A binder for the bacteriocin immunity protein from Bacilli faced a mixed chemical problem. The site spread leucine, isoleucine and methionine across helices and loops, with charged arginine and lysine alongside. Covering greasy surfaces is generally favorable, but shutting a charge away from water without a partner is costly.

The target sequence: MLNKKKLSRKEQEDTILEKVYNLILDEQIQADERDVLITFKNNVEKGKDFERQLMSLAEGLRQIAVQRLAVHSILSSQVGEFYMEISTTGLLKKNLGTGIAAMGITFH

The starting design, an 84-residue minibinder: MSLDVRQFKEFVEKLLEVVKKYRDNPEKMKEETRKLKSEIPKEHEFNYIVIIFSDWAISVAESGSEEYERFVIQTLKEVLSLLN

The predicted pose of the binder on its target:
């Protein structure tokens, strides 16, 4: 029986970062989407905690997605797929509850 | 308001009530959440958000976190205010 290969934490992080690089270069995403992706990339490259930066990115994308509902619109297709992946993957999903509390997210 | 927006608004309304009503019954919260999710077609314009919000509600049920519950309730309320 062949062992099912699991991605290490580092490999999962590298996969996410590669997707972020590709999204930043994609001409079809919107400027506000690109801005939060660039912020994530820059902070991770500076050595900031990957998990905290990923949660911050997810929160930024959530705010954009919710705001677009006011005009009956959605995230760009490619960003929406990425957002769904990071929101439902084991890395972010496992820590979502504690990470949201740590970020002090509020609504006014 | 398009049909997809109306279906999504109804989904959010019902999900908010499920989270509030079944906070002391996690298995019922999960069951009702899955029923609501199943009513939304995969090709729905907002399907990716339906998946995310459904997963949030299931995570509230599984964790029992009051803080996470408040976050989810607050987010669903904000969405409803924006859809009006």
């Amino acid at each position: 029986m062949l062992n099912k290969k699991k991605l290490s934490r580092k490999e999962q992080e590298d996969t996410i970062l590669e997707k972020v690089y590709n999204l930043i270069l994609d001409e079809q995403i919107q400027a506000d989407e690109r801005d939060v992706l660039i912020t994530f990339k820059n902070n991770v490259e500076k050595g900031k905690d990957f998990e905290r930066q990923l949660m911050s990115l997810a929160e930024g994308l959530r705010q954009i997605a919710v705001q677009r509902l006011a005009v009956h619109s959605i995230l760009s297709s490619q960003v929406g797929e990425f957002y769904m992946e990071i929101s439902t993957t084991g890395l972010l999903k496992k820590n979502l509850g504690t990470g949201i509390a740590a970020m002090g997210i509020t609504f006014h | 308001m398009s049909l997809d927006v109306r279906q999504f608004k109804e989904f959010v309304e019902k999900l908010l009530e499920v989270v509030k009503k079944y906070r002391d019954n996690p298995e019922k919260m999960k069951e009702e959440t899955r029923k609501l999710k199943s009513e939304i077609p995969k090709e729905h314009e907002f399907n990716y958000i339906v998946i995310i919000f459904s997963d949030w509600a299931i995570s509230v049920a599984e964790s029992g976190s009051e803080e996470y519950e408040r976050f989810v309730i607050q987010t669903l309320k904000e969405v409803l205010s924006l859809l009006n």

All structures and binding outcomes here were predicted by computer, not measured.

## Variant 1: position 51

I'd call I to V at position 51 a big winner for predicted binding. In the binder's third helix, isoleucine had only grazed the target's M84 and T88, whereas valine settled against M84. Binder T75 also gained a hydrogen bond to target R62, so removing one carbon may have let the whole binder seat better. The swap was kept.

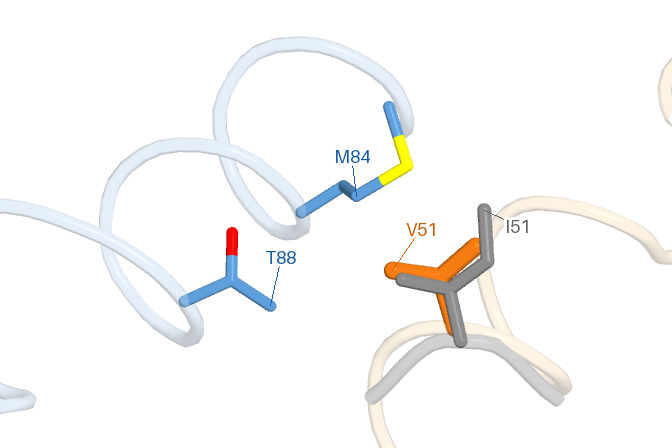
I to V at position 51 beside target M84 and T88, with the old side chain gray, the new one orange and target residues blue. Dashes in these pictures mark polar contacts in a single prediction; the discussion ignores those that don't recur across predictions.

## Variant 2: positions 67 and 74

The computed binding call for E to A at position 67 plus Q to S at position 74 was a gain. Both sat in the fourth helix. Position 67 traded faint contact with target A101 and I105 for faint contact with F107, while S74 packed against F107, which glutamine had only brushed. Shorter side chains may have made room for that ring, though neither swap was tested alone. Both carried forward.

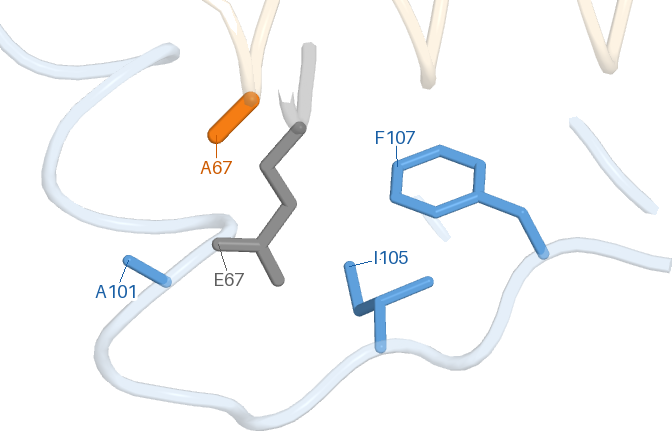
E to A at position 67, with target A101, I105 and F107.

## Variant 3: position 52

With I to M at position 52, the binder was expected to bind much less strongly. Isoleucine had nestled against target Y83, M84 and S87 from the third helix; with methionine, no reliable bound arrangement emerged. A longer, more flexible chain probably fitted this patch poorly. I52 stayed.

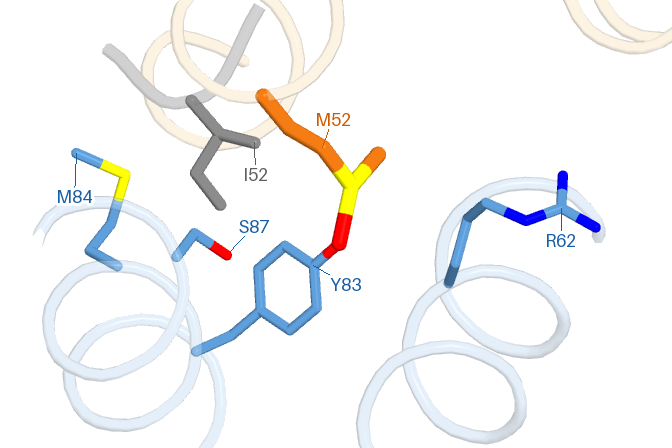
I to M at position 52, with target R62, Y83, M84 and S87.

## Variant 4: positions 68 and 71

I'd call Y to V at position 68 with F to A at position 71 a heavy loser for modelled binding. Of its target neighbors L96, G97 and I100, position 68 retained only G97. Position 71 held on to I100 but lost R62 and F107. Some packing appeared elsewhere, but binder D55 lost its salt bridge to target K93, and T75 its hydrogen bond. Removing two rings from the fourth helix apparently unsettled the wider interface, and both swaps were dropped.

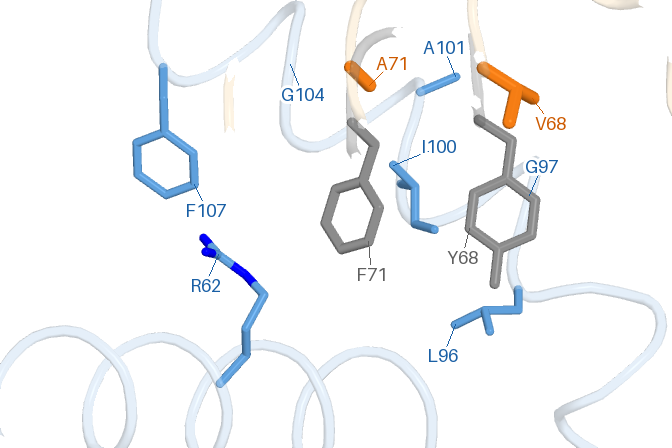
Y to V at position 68 and F to A at position 71, with target residues including R62, L96, G97, I100 and F107.

## Variant 5: position 51

The predicted call for V to T at position 51 was essentially no change. Threonine resembles valine with a hydroxyl replacing one methyl, and both rested on target M84, suggesting that shape mattered more than polarity. The best design so far kept valine.

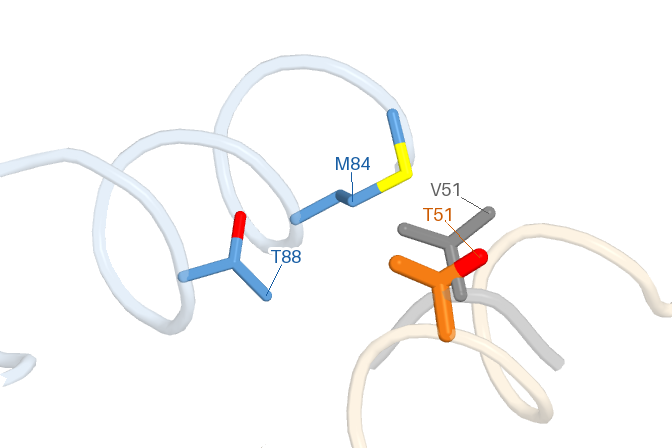
V to T at position 51, with target M84 and T88.

## Variant 6: position 8

Given F to Y at position 8, the binder was predicted to hold on far more weakly. F8 had reached from the first helix to target L69, and the tyrosine version could not be placed with confidence. Its added hydroxyl may have lacked room or a polar partner. F8 remained.

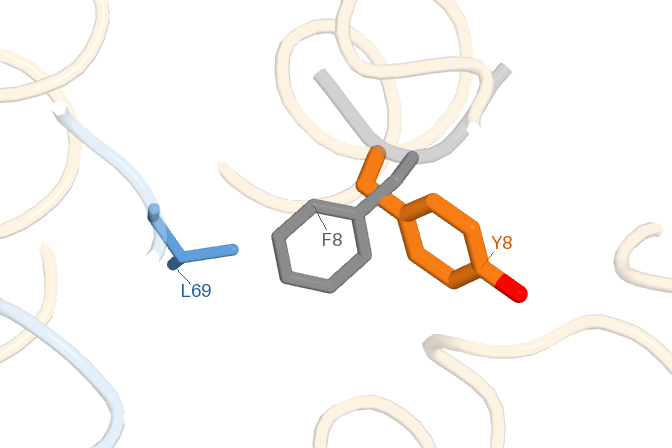
F to Y at position 8, with target L69.

## Variant 7: position 71

I'd call F to N at position 71 a big loser for predicted binding. The ring had lain against target R62, I100 and F107, while asparagine left the binder's placement uncertain. A small polar amide presumably could not replace that broad nonpolar face, and the swap was discarded.

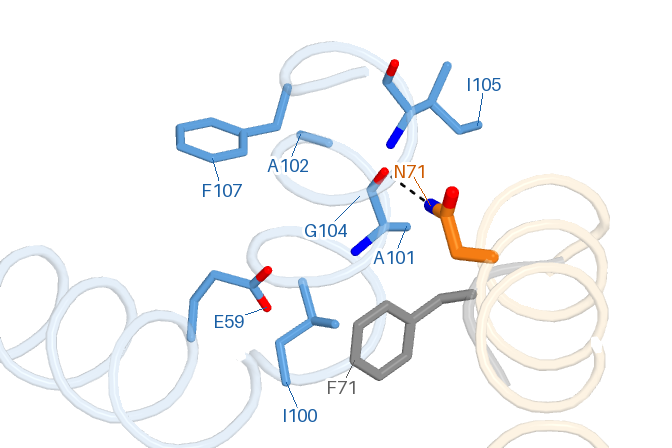
F to N at position 71, with target residues including I100, I105 and F107.

## Variant 8: position 45

The modelled call for E to K at position 45 was a gain. Glutamate in this binder loop had scarcely reached target I74. Lysine packed against it and hydrogen-bonded to the backbone of target H72. Its hydrocarbon stem and hydrogen-donating tip plausibly served both jobs, and K45 joined the best design so far.

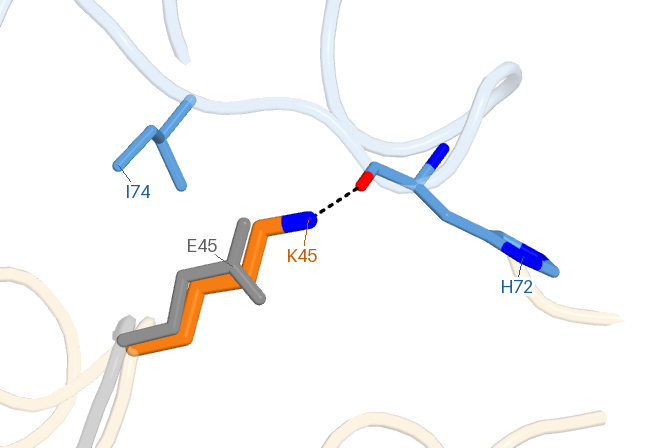
E to K at position 45, with target H72 and I74.

## Variant 9: position 51

With V to T at position 51, now alongside K45, the binder was expected to bind about as strongly. Contact with target M84 again survived, consistent with a tolerated hydroxyl. Valine stayed.

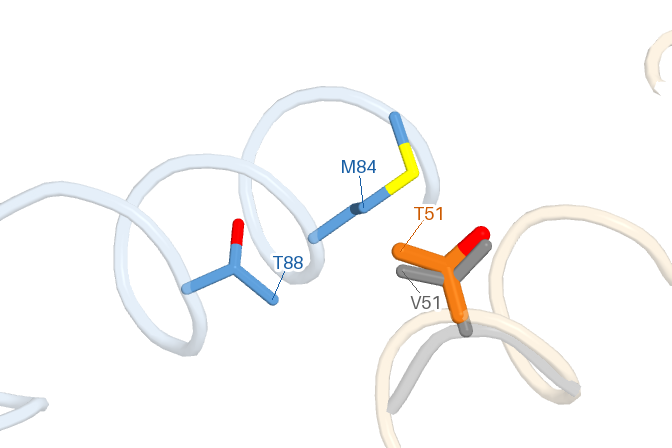
V to T at position 51, beside target M84 and T88.

## Variant 10: position 68

I'd call Y to T at position 68 neutral for predicted binding. In the best design so far, tyrosine leaned only on target L96. Threonine preserved that contact, packed against G97 and hydrogen-bonded to its backbone, while binder W56 also reached L96. These additions may have offset the lost ring, but the swap was not adopted.

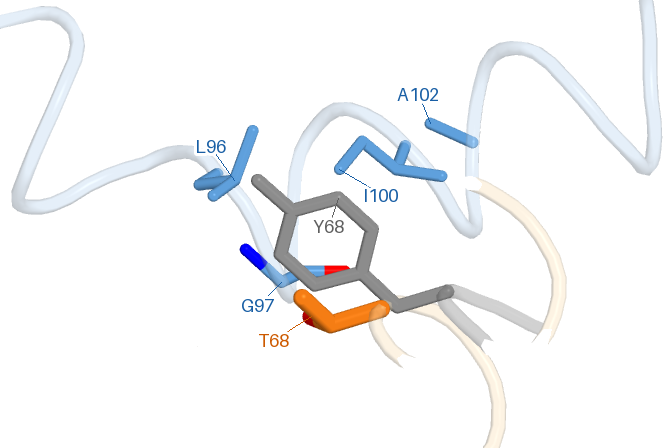
Y to T at position 68, with target L96, G97, I100 and A102.

## Variant 11: positions 48 and 82

The computed call for Y to E at position 48 plus L to A at position 82 was a large loss. Third-helix Y48 had touched target I74, L75, G80 and M84 and hydrogen-bonded to the L75 backbone; fourth-helix L82 had covered V66 and A70. No dependable complex emerged. Burying a charge, shedding nonpolar surface or both could have been responsible, and neither swap was kept.

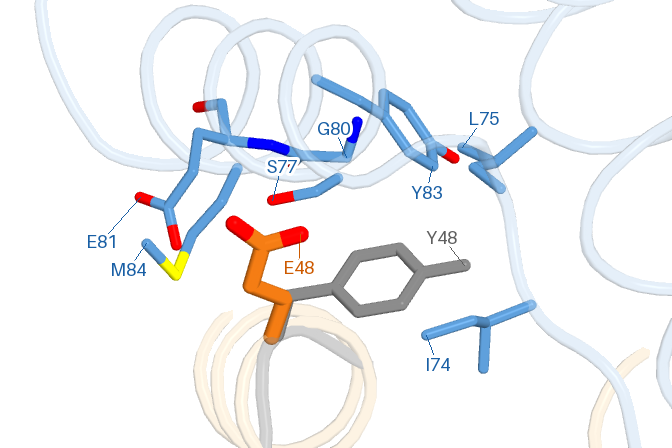
Y to E at position 48, laid onto the earlier design's pose, with target residues including I74, L75, G80 and M84.

## Variant 12: position 46

After F to T at position 46, the binder was predicted to bind much less strongly. This loop phenylalanine had spanned target L69, H72 and I74, and without it the binding geometry was unresolved. Threonine was probably too short to bridge them, so F46 stayed.

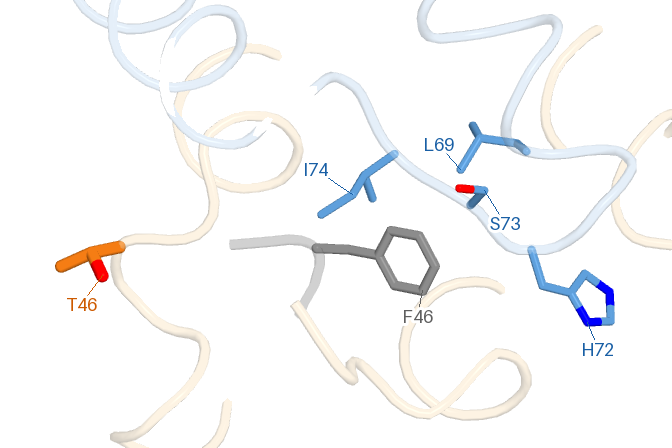
F to T at position 46, laid onto the earlier design's pose, with target L69, H72, S73 and I74.

## Variant 13: position 48

I'd call Y to W at position 48 a heavy loser for computed binding. It yielded no trustworthy fit. Although aromatic, tryptophan is bulkier and lacks tyrosine's hydroxyl, so it may have crowded target G80 and M84 or forfeited the bond to the L75 backbone. Tyrosine remained.

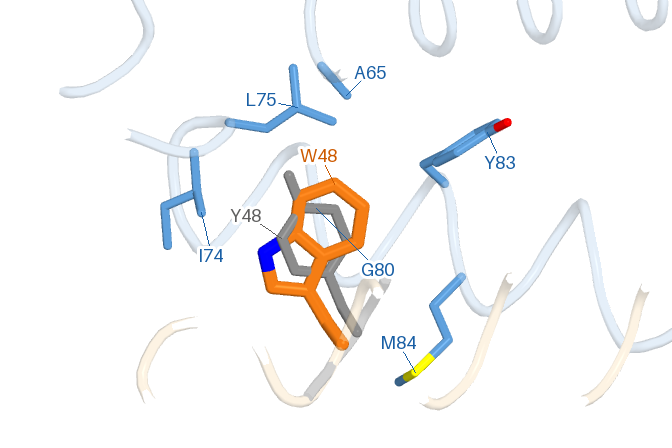
Y to W at position 48, with target residues including I74, L75, G80 and M84.

## Variant 14: position 71

The predicted call for F to G at position 71 was a large loss. Phenylalanine had rested on target R62, while glycine made no lasting contact with the target. Glycine can also destabilize helices, but the missing ring was the likelier common thread with the alanine and asparagine variants. F71 was retained.

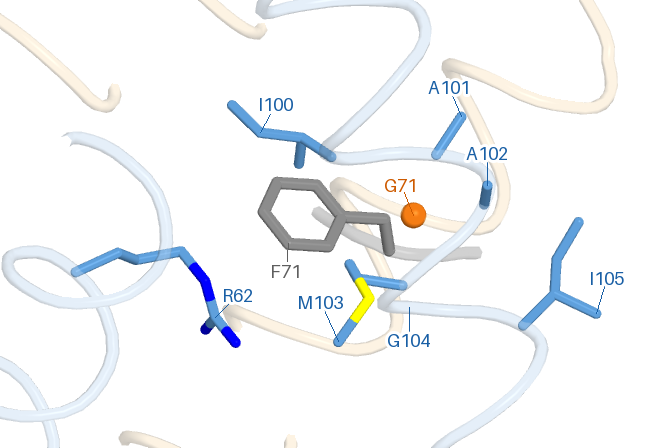
F to G at position 71, with target residues including R62, I100 and I105.

## Variant 15: position 68

With Y to L at position 68, the binder was expected to bind more strongly. Both side chains touched target L96, so the contacts alone did not explain the gain. Leucine may have fitted more snugly or steadied the helix, and it carried forward.

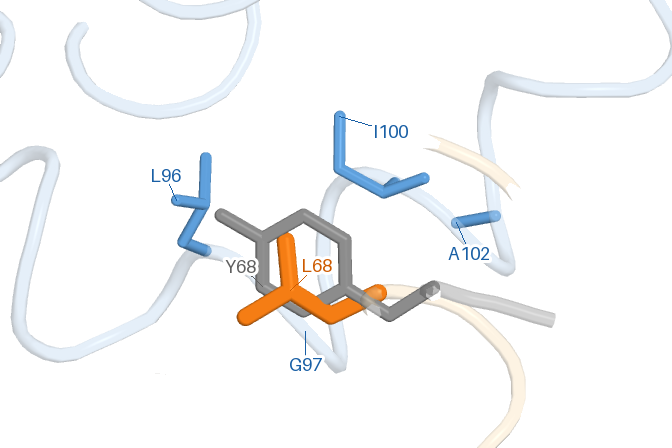
Y to L at position 68, with target L96, G97, I100 and A102.

## Variant 16: positions 49, 51 and 55

I'd call the combination of I to L at position 49, V to T at position 51 and D to S at position 55 a winner for predicted binding. Along the third helix, L49 still met target L69 and T51 still met M84. S55 gave up aspartate's salt bridge to target K93, only skimming S87, T88 and K93. Binder W56 gained target L96, while F46 lost H72. These contacts offered no clear explanation, and no single swap could take the credit. All three were kept.

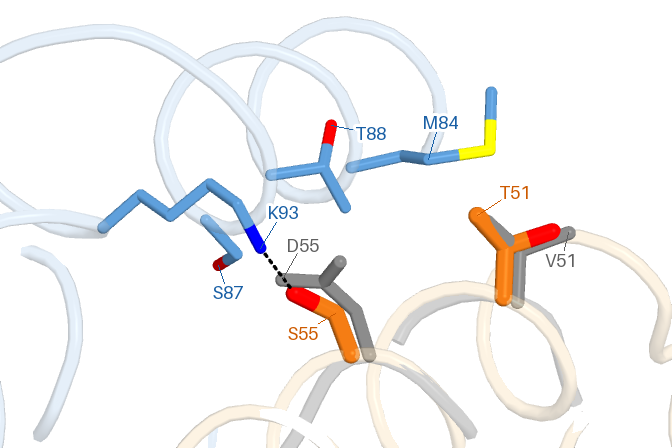
D to S at position 55 and V to T at position 51, with target M84, S87, T88 and K93.

## What the predictions favored

Variant 16 was the best overall, with a confidently modelled interface and predicted binding far better than that of the starting design.

Its sequence: MSLDVRQFKEFVEKLLEVVKKYRDNPEKMKEETRKLKSEIPKEHKFNYLVTIFSSWAISVAESGSEALERFVISTLKEVLSLLN

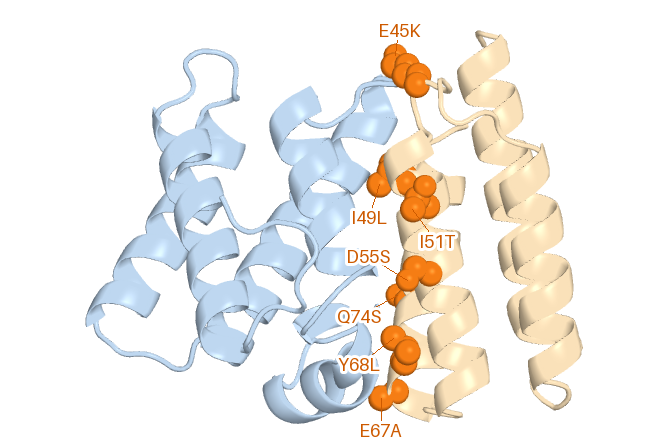
The final complex, with the target pale blue, the binder pale orange and side chains that differ from the start as orange spheres.

The predictions favored a largely nonpolar binding face. Binder F8, F46, L49, V79 and L83 surrounded target L69, Y48 bonded to the target's L75 backbone, I52 covered target Y83, M84 and S87, and F71 lay against target R62, I100 and F107. Phenylalanine at 8, 46 and 71, tyrosine at 48 and isoleucine at 52 appeared to carry the interface, since every replacement tried there fared far worse.

Around those anchors, the predictions preferred compact valine or threonine at 51, lysine at 45, leucine at 68 and, as a pair, small residues at 67 and 74. The salt bridge at 55 was dispensable in the final combination. The changes to avoid were shrinking the anchor rings, making them more polar, or assuming that a similar-looking side chain would fit in an anchor's place.